The target is a pentapeptide repeat-containing protein from an unclassified Gemella, possibly just one domain of it: MSQTELNEMIEKHRLWLNNEVGGVRLNLSGAYLSDADLRYANLSDANLSDANLRYANLRNADLNYANLRYVKAIAFIEYMAKDYDEKH

The starting binder was a nanobody of 126 residues: QVQLVESGGGLVQAGDSLRLSCAASGRTDSILDMAWFRQAPGKEREFVAAILWSDGDTYYADSVRGRFTISKDNAKNTVNLRMNSLKSEDTAIYYCAALVQEPDEETGRTELQVYWGQGTQVTVSS

Structure prediction before any mutation:
């Protein structure tokens, strides 16, 4: 999947989150997304189960309520580091 | 909810080895990964090592690669950090962390939560 296609799906997801016409919930289950640029993406409630996000950039992405079951991502480390800074 | 308890810290000499352990209890069946972070006084926190629950893949900070080994023991819900060839710059409080996906009780939707242990001190004297 190209970055352009991914960005289009993310925009439809934003519409879906806001109950706007043309919205489609983001479903990237099993998708190969290694090296994807997901910075600042609103991925809340997205289905990312079994996705390969190994080297994706998830900096400042919103992952609340996303289905992350079996996801592979080095970016989880960055998420945890941010959480450390917020709580310590 | 997940609770994490670290153990194994202490005072050692440069060149020594230590083994840290982090035991997870509670709702541990939705763990996505576990990791070790460290922080020395007056310094920023530093990622040390992580292990993914899905396939056991490991990740290391450059400063520890080749010296430290992270592993998991699924039977005990425990993550270990074997630290070899310790240096004075490894002196820090070491924190275990777990990234967990839990359902929100009100909505039934899942939330991404990070749980932290209270830390274990490692001191490496020259």
């Amino acid at each position: 999947m190209s970055q352009t296609e991914l960005n289009e799906m993310i925009e439809k997801h934003r519409l879906w989150l806001n109950n706007e016409v043309g919205g489609v919930r983001l479903n990237l289950s099993g998708a190969y997304l290694s090296d994807a640029d997901l910075r600042y993406a609103n991925l809340s409630d997205a289905n990312l189960s079994d996705a390969n996000l190994r080297y994706a950039n998830l900096r400042n992405a919103d992952l609340n309520y996303a289905n992350l079951r079996y996801v592979k991502a080095i970016a989880f480390i960055e998420y945890m580091a941010k959480d450390y800074d917020e709580k310590h | 909810q997940v609770q994490l308890v670290e153990s194994g810290g202490g005072l050692v000499q440069a060149g020594d080895s230590l083994r840290l352990s982090c035991a997870a209890s509670g709702r541990t069946d939705s763990i996505l990964d576990m990791a070790w972070f460290r922080q020395a006084p007056g310094k920023e926190r530093e990622f040390v090592a992580a292990i993914l629950w899905s396939d056991g893949d490991t990740y290391y900070a450059d400063s520890v690669r080749g010296r430290f080994t992270i592993s998991k023991d699924n039977a005990k819900n425990t993550v270990n950090l074997r630290m070899n060839s310790l240096k004075s710059e490894d002196t820090a409080i070491y924190y275990c962390a777990a990234l967990v996906q839990e359902p929100d009780e009100e909505t039934g939707r899942t939330e991404l939560q990070v749980y932290w242990g209270q830390g274990t001190q490692v001191t490496v004297s020259s």

The site combined a helical stretch of the target, from Ile74 to Lys87, with loops carrying Arg54 and Tyr65 through Ala73. The nanobody's framework lay against the helix, CDR2 sat by the target's Arg54 and Lys72, and CDR1 and CDR3 reached its Leu68 and Phe76. Numbering is sequential along each chain and follows no antibody scheme.

All structures and binding effects here were computed, and none was measured. Each variant mutated the binder and was compared with the baseline, the best design up to that point.

The first variant, Ala50 to Gly with Glu111 to Arg, left computed binding about the same. Gly50 lost alanine's contact with the target's Ile77, and Arg111 gave up a hydrogen bond to its Tyr65. The binder's Asp55 also lost its salt bridge to the target's Lys72. The contacts do not explain why this cost so little.

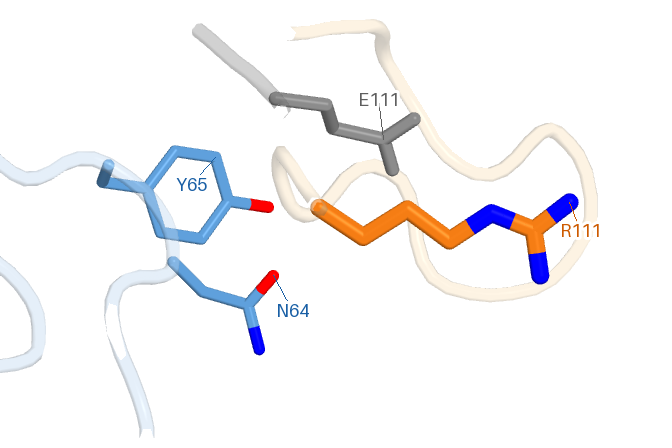
Glu111 to Arg near the target's Asn64 and Tyr65, with the old side chain gray, the new one orange and target residues blue. Each close-up shows one of several predicted models, with close polar atoms joined by dashes; a bond that most other predictions lack is treated as absent in the text.

Gln101 to Asn with Thr110 to Leu was predicted to be harmless. Both CDR3 positions lost their hydrogen bonds to the backbone of the target's Tyr65 to Leu68 loop, and the Asp55 salt bridge disappeared again. A new backbone hydrogen bond from the binder's Leu112 to the target's Tyr79 may have partly compensated.

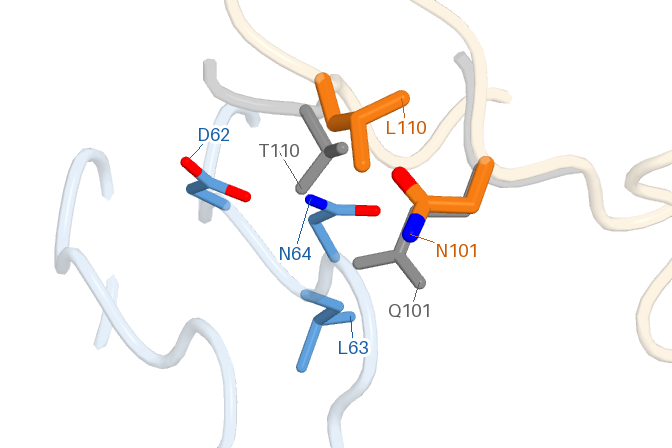
Gln101 to Asn and Thr110 to Leu, with the old binder laid onto the new pose, near the target's Asp62, Leu63 and Asn64.

With Ala97 to Gly and Leu99 to Pro, the modelled interaction held steady. Position 97 only grazed the target's Met80 either way. Pro99 no longer reached the target's Tyr79 but still lay against Phe76 and Met80, preserving some hydrophobic contact.

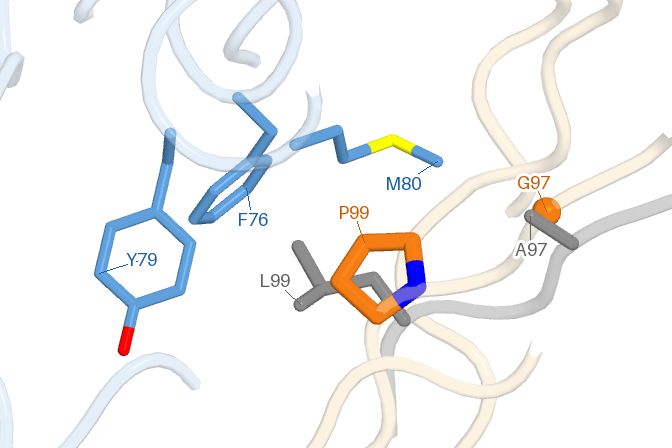
Leu99 to Pro and Ala97 to Gly beside the target's Phe76, Tyr79 and Met80.

Leu32 to Phe and Tyr59 to Asn made little difference to computed binding. In CDR1, Phe32 kept the target's Leu68 and traded Phe76 for Arg69. In CDR2, the smaller Asn59 still touched the target's Ile74 and Ile77.

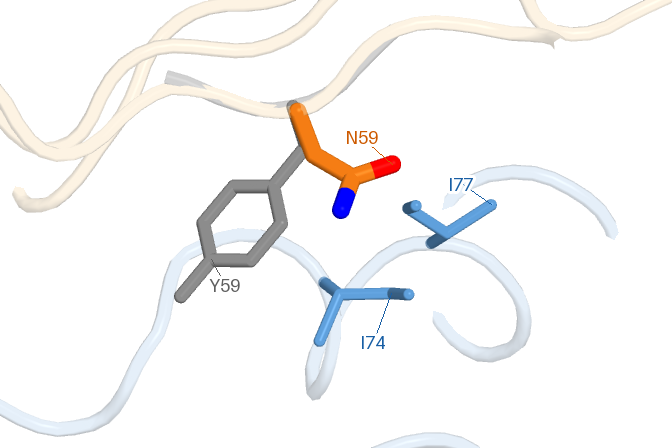
Tyr59 to Asn, with the old binder laid onto the new pose, beside the target's Ile74 and Ile77.

Asp33 to Ser with Leu99 to Ala was about as likely to bind as the baseline, by the model. Ser33 stayed against the target's Phe76, while Ala99 retained only a glancing contact with its Met80. This design apparently did not depend on a large side chain at 99.

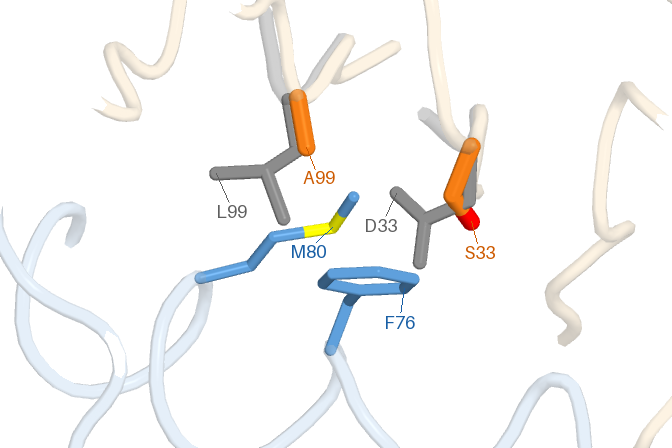
Leu99 to Ala and Asp33 to Ser, with the old binder laid onto the new pose, near the target's Phe76 and Met80.

Ala50 to Val and Leu52 to Trp sent computed binding sharply up, and this variant became the baseline. Val50 stayed on the target's Ile77. Where Leu52 had touched only the target's Lys72, Trp52 also covered Arg54, Ala73 and Ile74. A broad indole ring suits both hydrophobic groups and long, basic side chains. Nearby, the binder's Asp57 gained a salt bridge to Lys72, and its Thr58 backbone formed a hydrogen bond to Arg54. Tryptophan is the likelier contributor, although the mutations were not tested separately.

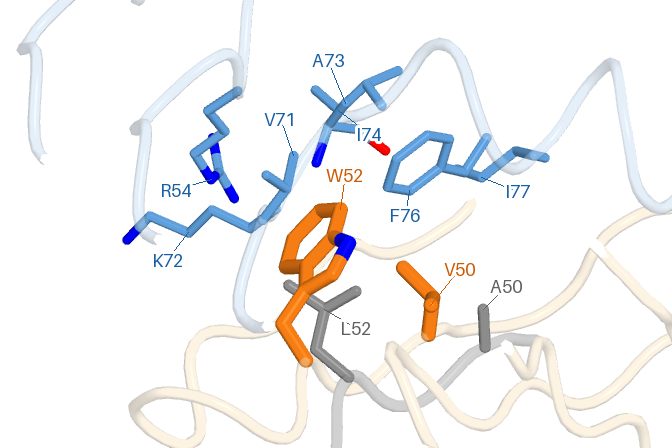
Leu52 to Trp and Ala50 to Val among the target's Arg54, Lys72, Ala73, Ile74 and Ile77.

Leu32 to Ile with Gln101 to Asn was far less likely to bind, by the model. Both original residues had rested on the target's Leu68, so changing them together may have disturbed a shared support. The variant had no reliable modelled pose with which to check this.

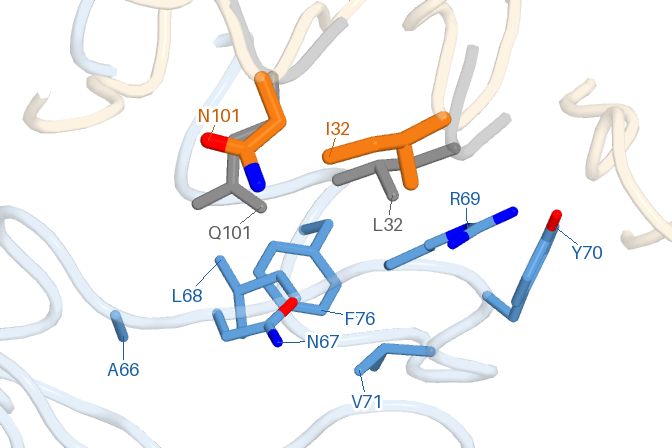
Gln101 to Asn and Leu32 to Ile near the target's Ala66 to Val71 loop and Phe76.

Gln101 to Asn, Asp104 to Asn and Thr110 to Leu together were predicted to bind more tightly, and were carried forward. Asn101 kept a hydrogen bond to the backbone of the target's Leu68, while position 104 had no stable contact before or after. Thr110 had only brushed the target in the baseline, but Leu110 lay against its Tyr65 and Asn67 and paired backbones with Tyr65. The mutations at 101 and 110 had been neutral earlier, so the remodelled CDR2 or Asn104 may have made the difference.

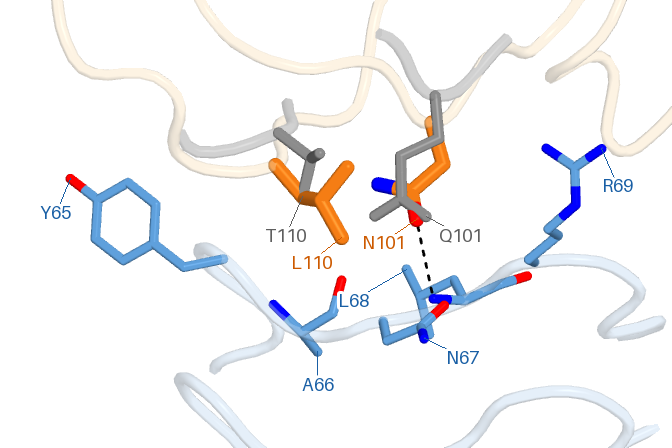
Gln101 to Asn and Thr110 to Leu along the target's Tyr65 to Arg69 loop.

Computed binding hardly moved with Leu32 to Ile and Asp33 to Leu. Ile32 kept the target's Leu68 and Phe76 but let go of Arg69, and Leu33 added Phe76 to its contact with Met80. The binder's Ala35 and Val50 lost their helix contacts, perhaps cancelling any gain.

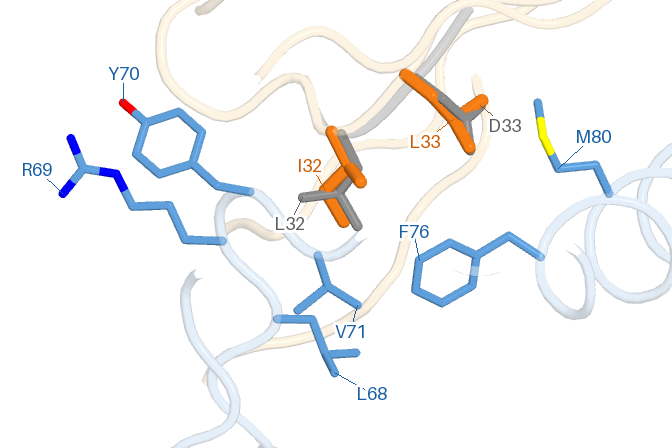
Leu32 to Ile and Asp33 to Leu near the target's Leu68, Arg69, Phe76 and Met80.

The modelled interaction got much weaker with Leu32 to Phe and Tyr59 to Met. Phe32 lost the target's Arg69, and Met59 kept its Ile74 but lost Ile77. These modest changes do not fully explain the drop, especially as Phe32 had been tolerated in the starting design alongside Asn59.

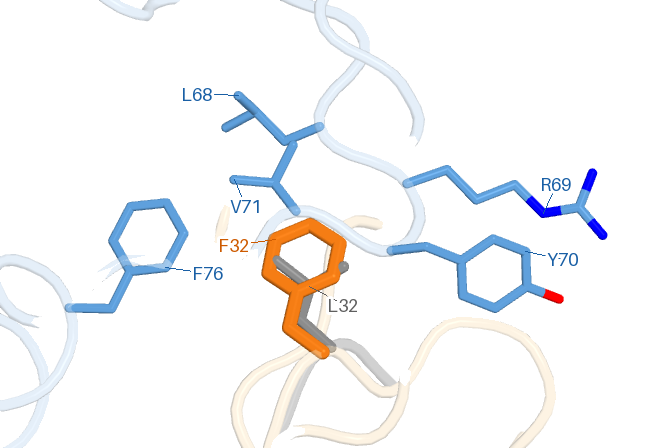
Leu32 to Phe beside the target's Leu68 to Val71 loop and Phe76.

Ser30 to Thr with Asp55 to Met was predicted to be very harmful. Ser30 had only skimmed the target's Arg69, whereas Asp55 had formed a salt bridge with its Lys72. Neither replacement held a contact, and the lost charge pair is the likelier cause.

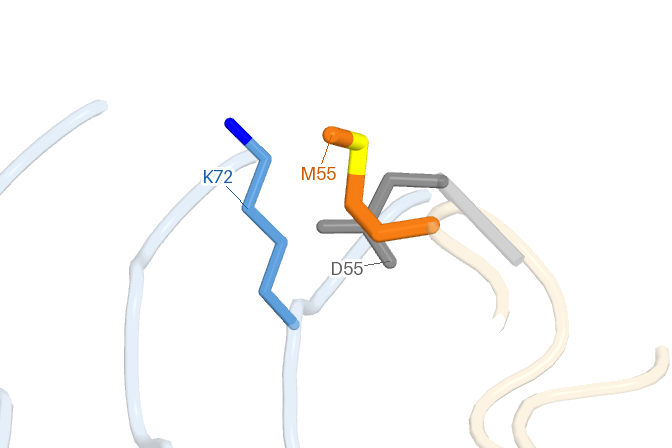
Asp55 to Met near the target's Lys72.

For Asp55 to Gly and Thr58 to Glu, computed binding went steeply down. The salt bridge from 55 to the target's Lys72 vanished, as did the backbone hydrogen bond from 58 to its Arg54. The binder's Leu32 and Asn101 also lost contacts, suggesting a disturbance well beyond CDR2.

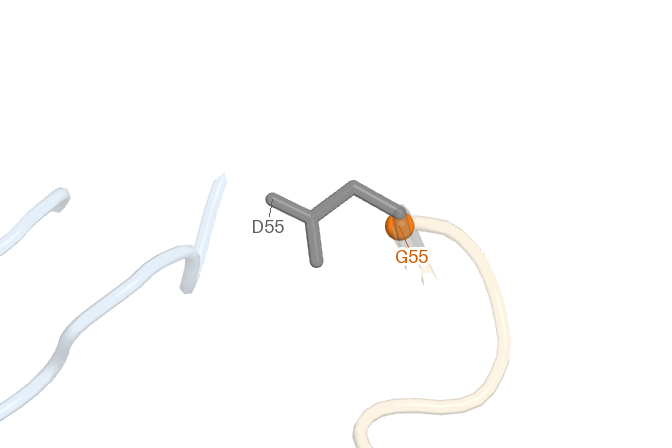
Asp55 to Gly, with the old binder laid onto the new pose and no target residue close enough to draw.

The variant with Asp57 to Gly and Thr58 to Leu was predicted to bind far more weakly. Leu58 preserved the backbone hydrogen bond to the target's Arg54, but Gly57 lost the salt bridges to both Arg54 and Lys72. That points to the missing carboxylate, though glycine may also have loosened the loop.

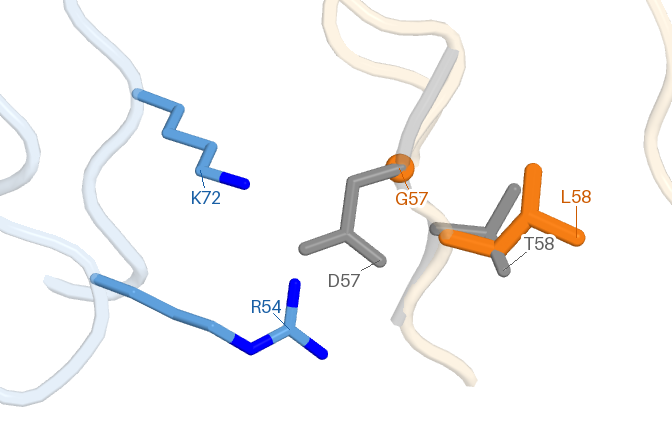
Asp57 to Gly and Thr58 to Leu beside the target's Arg54 and Lys72.

Asp33 to Val, Asp57 to Glu and Leu112 to Met brought computed binding down. Val33 still touched the target's Met80, Glu57 kept its salt bridges, and Met112 remained on the target's Leu68 and Tyr79. With the same partners throughout, the contacts leave this decline unexplained.

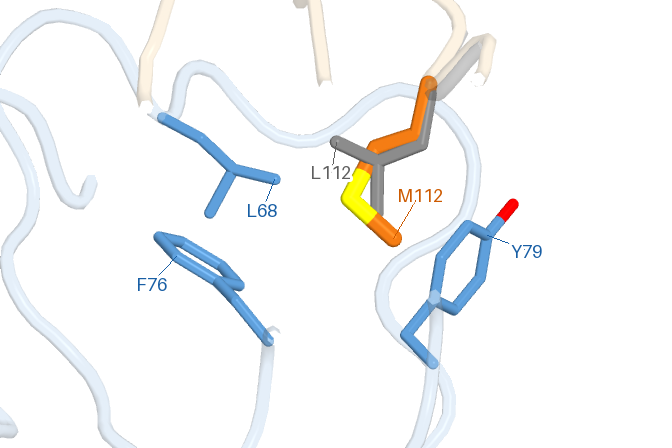
Leu112 to Met near the target's Leu68, Phe76 and Tyr79.

Ala35 to Leu with Leu110 to Trp made the modelled interaction much weaker. Position 35 moved from the target's Met80 to its Ile77, and the binder's Asp33 and Phe37 lost their hold on the helix. Trp110 left the target's Tyr65 and Asn67 altogether. Either larger side chain may have been too bulky for the original pose.

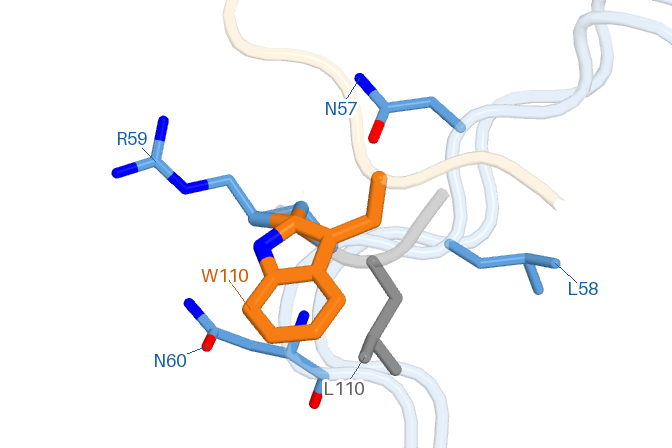
Leu110 to Trp, with the old binder laid onto the new pose, near the target's Asn57 to Asn60.

Leu32 to Ile with Val100 to Thr was predicted to be helpful and gave a new baseline. Ile32 again held the target's Leu68 and Phe76 without Arg69, and the binder's Trp52 regained contact with the target's Arg54. Position 100 had no lasting contact in either form. Since Ile32 had brought no gain with other partners, Thr100 may have helped indirectly through the shape of CDR3.

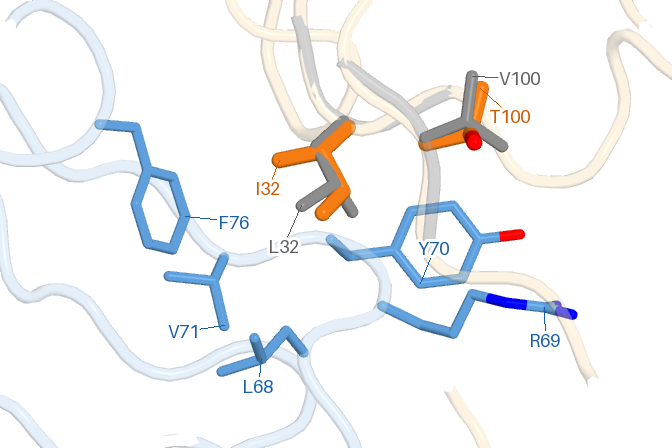
Leu32 to Ile and Val100 to Thr near the target's Leu68 to Val71 loop and Phe76.

With Ser54 to Ile, Asp55 to Leu and Leu99 to Phe, computed binding fell a long way. Phe99 kept leucine's partners on the helix, but Ile54 lost the target's Tyr70 and Leu55 lost its Lys72. The binder's Leu110 also stopped pairing backbones with the target's Tyr65. Replacing polar CDR2 residues with hydrophobic ones probably contributed.

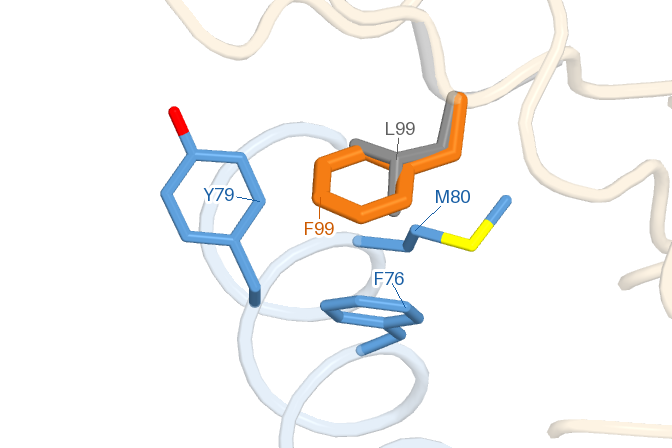
Leu99 to Phe, with the old binder laid onto the new pose, against the target's Phe76, Tyr79 and Met80.

The best design overall carried Ile32, Val50, Trp52, Thr100, Asn101, Asn104 and Leu110. It had a confidently modelled interface and was predicted to bind far more tightly than the starting nanobody: QVQLVESGGGLVQAGDSLRLSCAASGRTDSIIDMAWFRQAPGKEREFVAVIWWSDGDTYYADSVRGRFTISKDNAKNTVNLRMNSLKSEDTAIYYCAALTNEPNEETGRLELQVYWGQGTQVTVSS

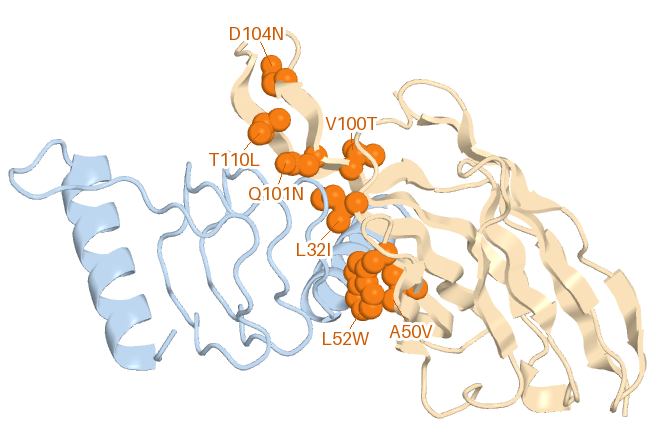
The whole final complex, with the target pale blue, the binder pale orange and side chains that differ from the start as orange spheres.

Against this target, the predictions favor a CDR2 that meets the basic Arg54 and Lys72 with both an aromatic surface and negative charge: Trp52, accompanied by Val50, and aspartates at 55 and 57. Early variants lost the Asp55 salt bridge without penalty, but once Trp52 was present, every variant replacing either aspartate was predicted to bind more weakly, always alongside other mutations.

On the target's Tyr65 to Arg69 loop, they favor the binder's Asn101 and Leu110, which hydrogen bond to the backbone, with aliphatic Ile32 and Leu112 against the target's Leu68. The helix was covered by the binder's small Ala35, hydrophobic Leu99 and Val114, and aromatic Phe37, Phe47, Tyr59 and Trp116, although most of these were never varied. The changes to avoid, by the model, are stripping the negative charge from CDR2, pairing Phe32 with Met59, and adding bulk at 35 and 110 together.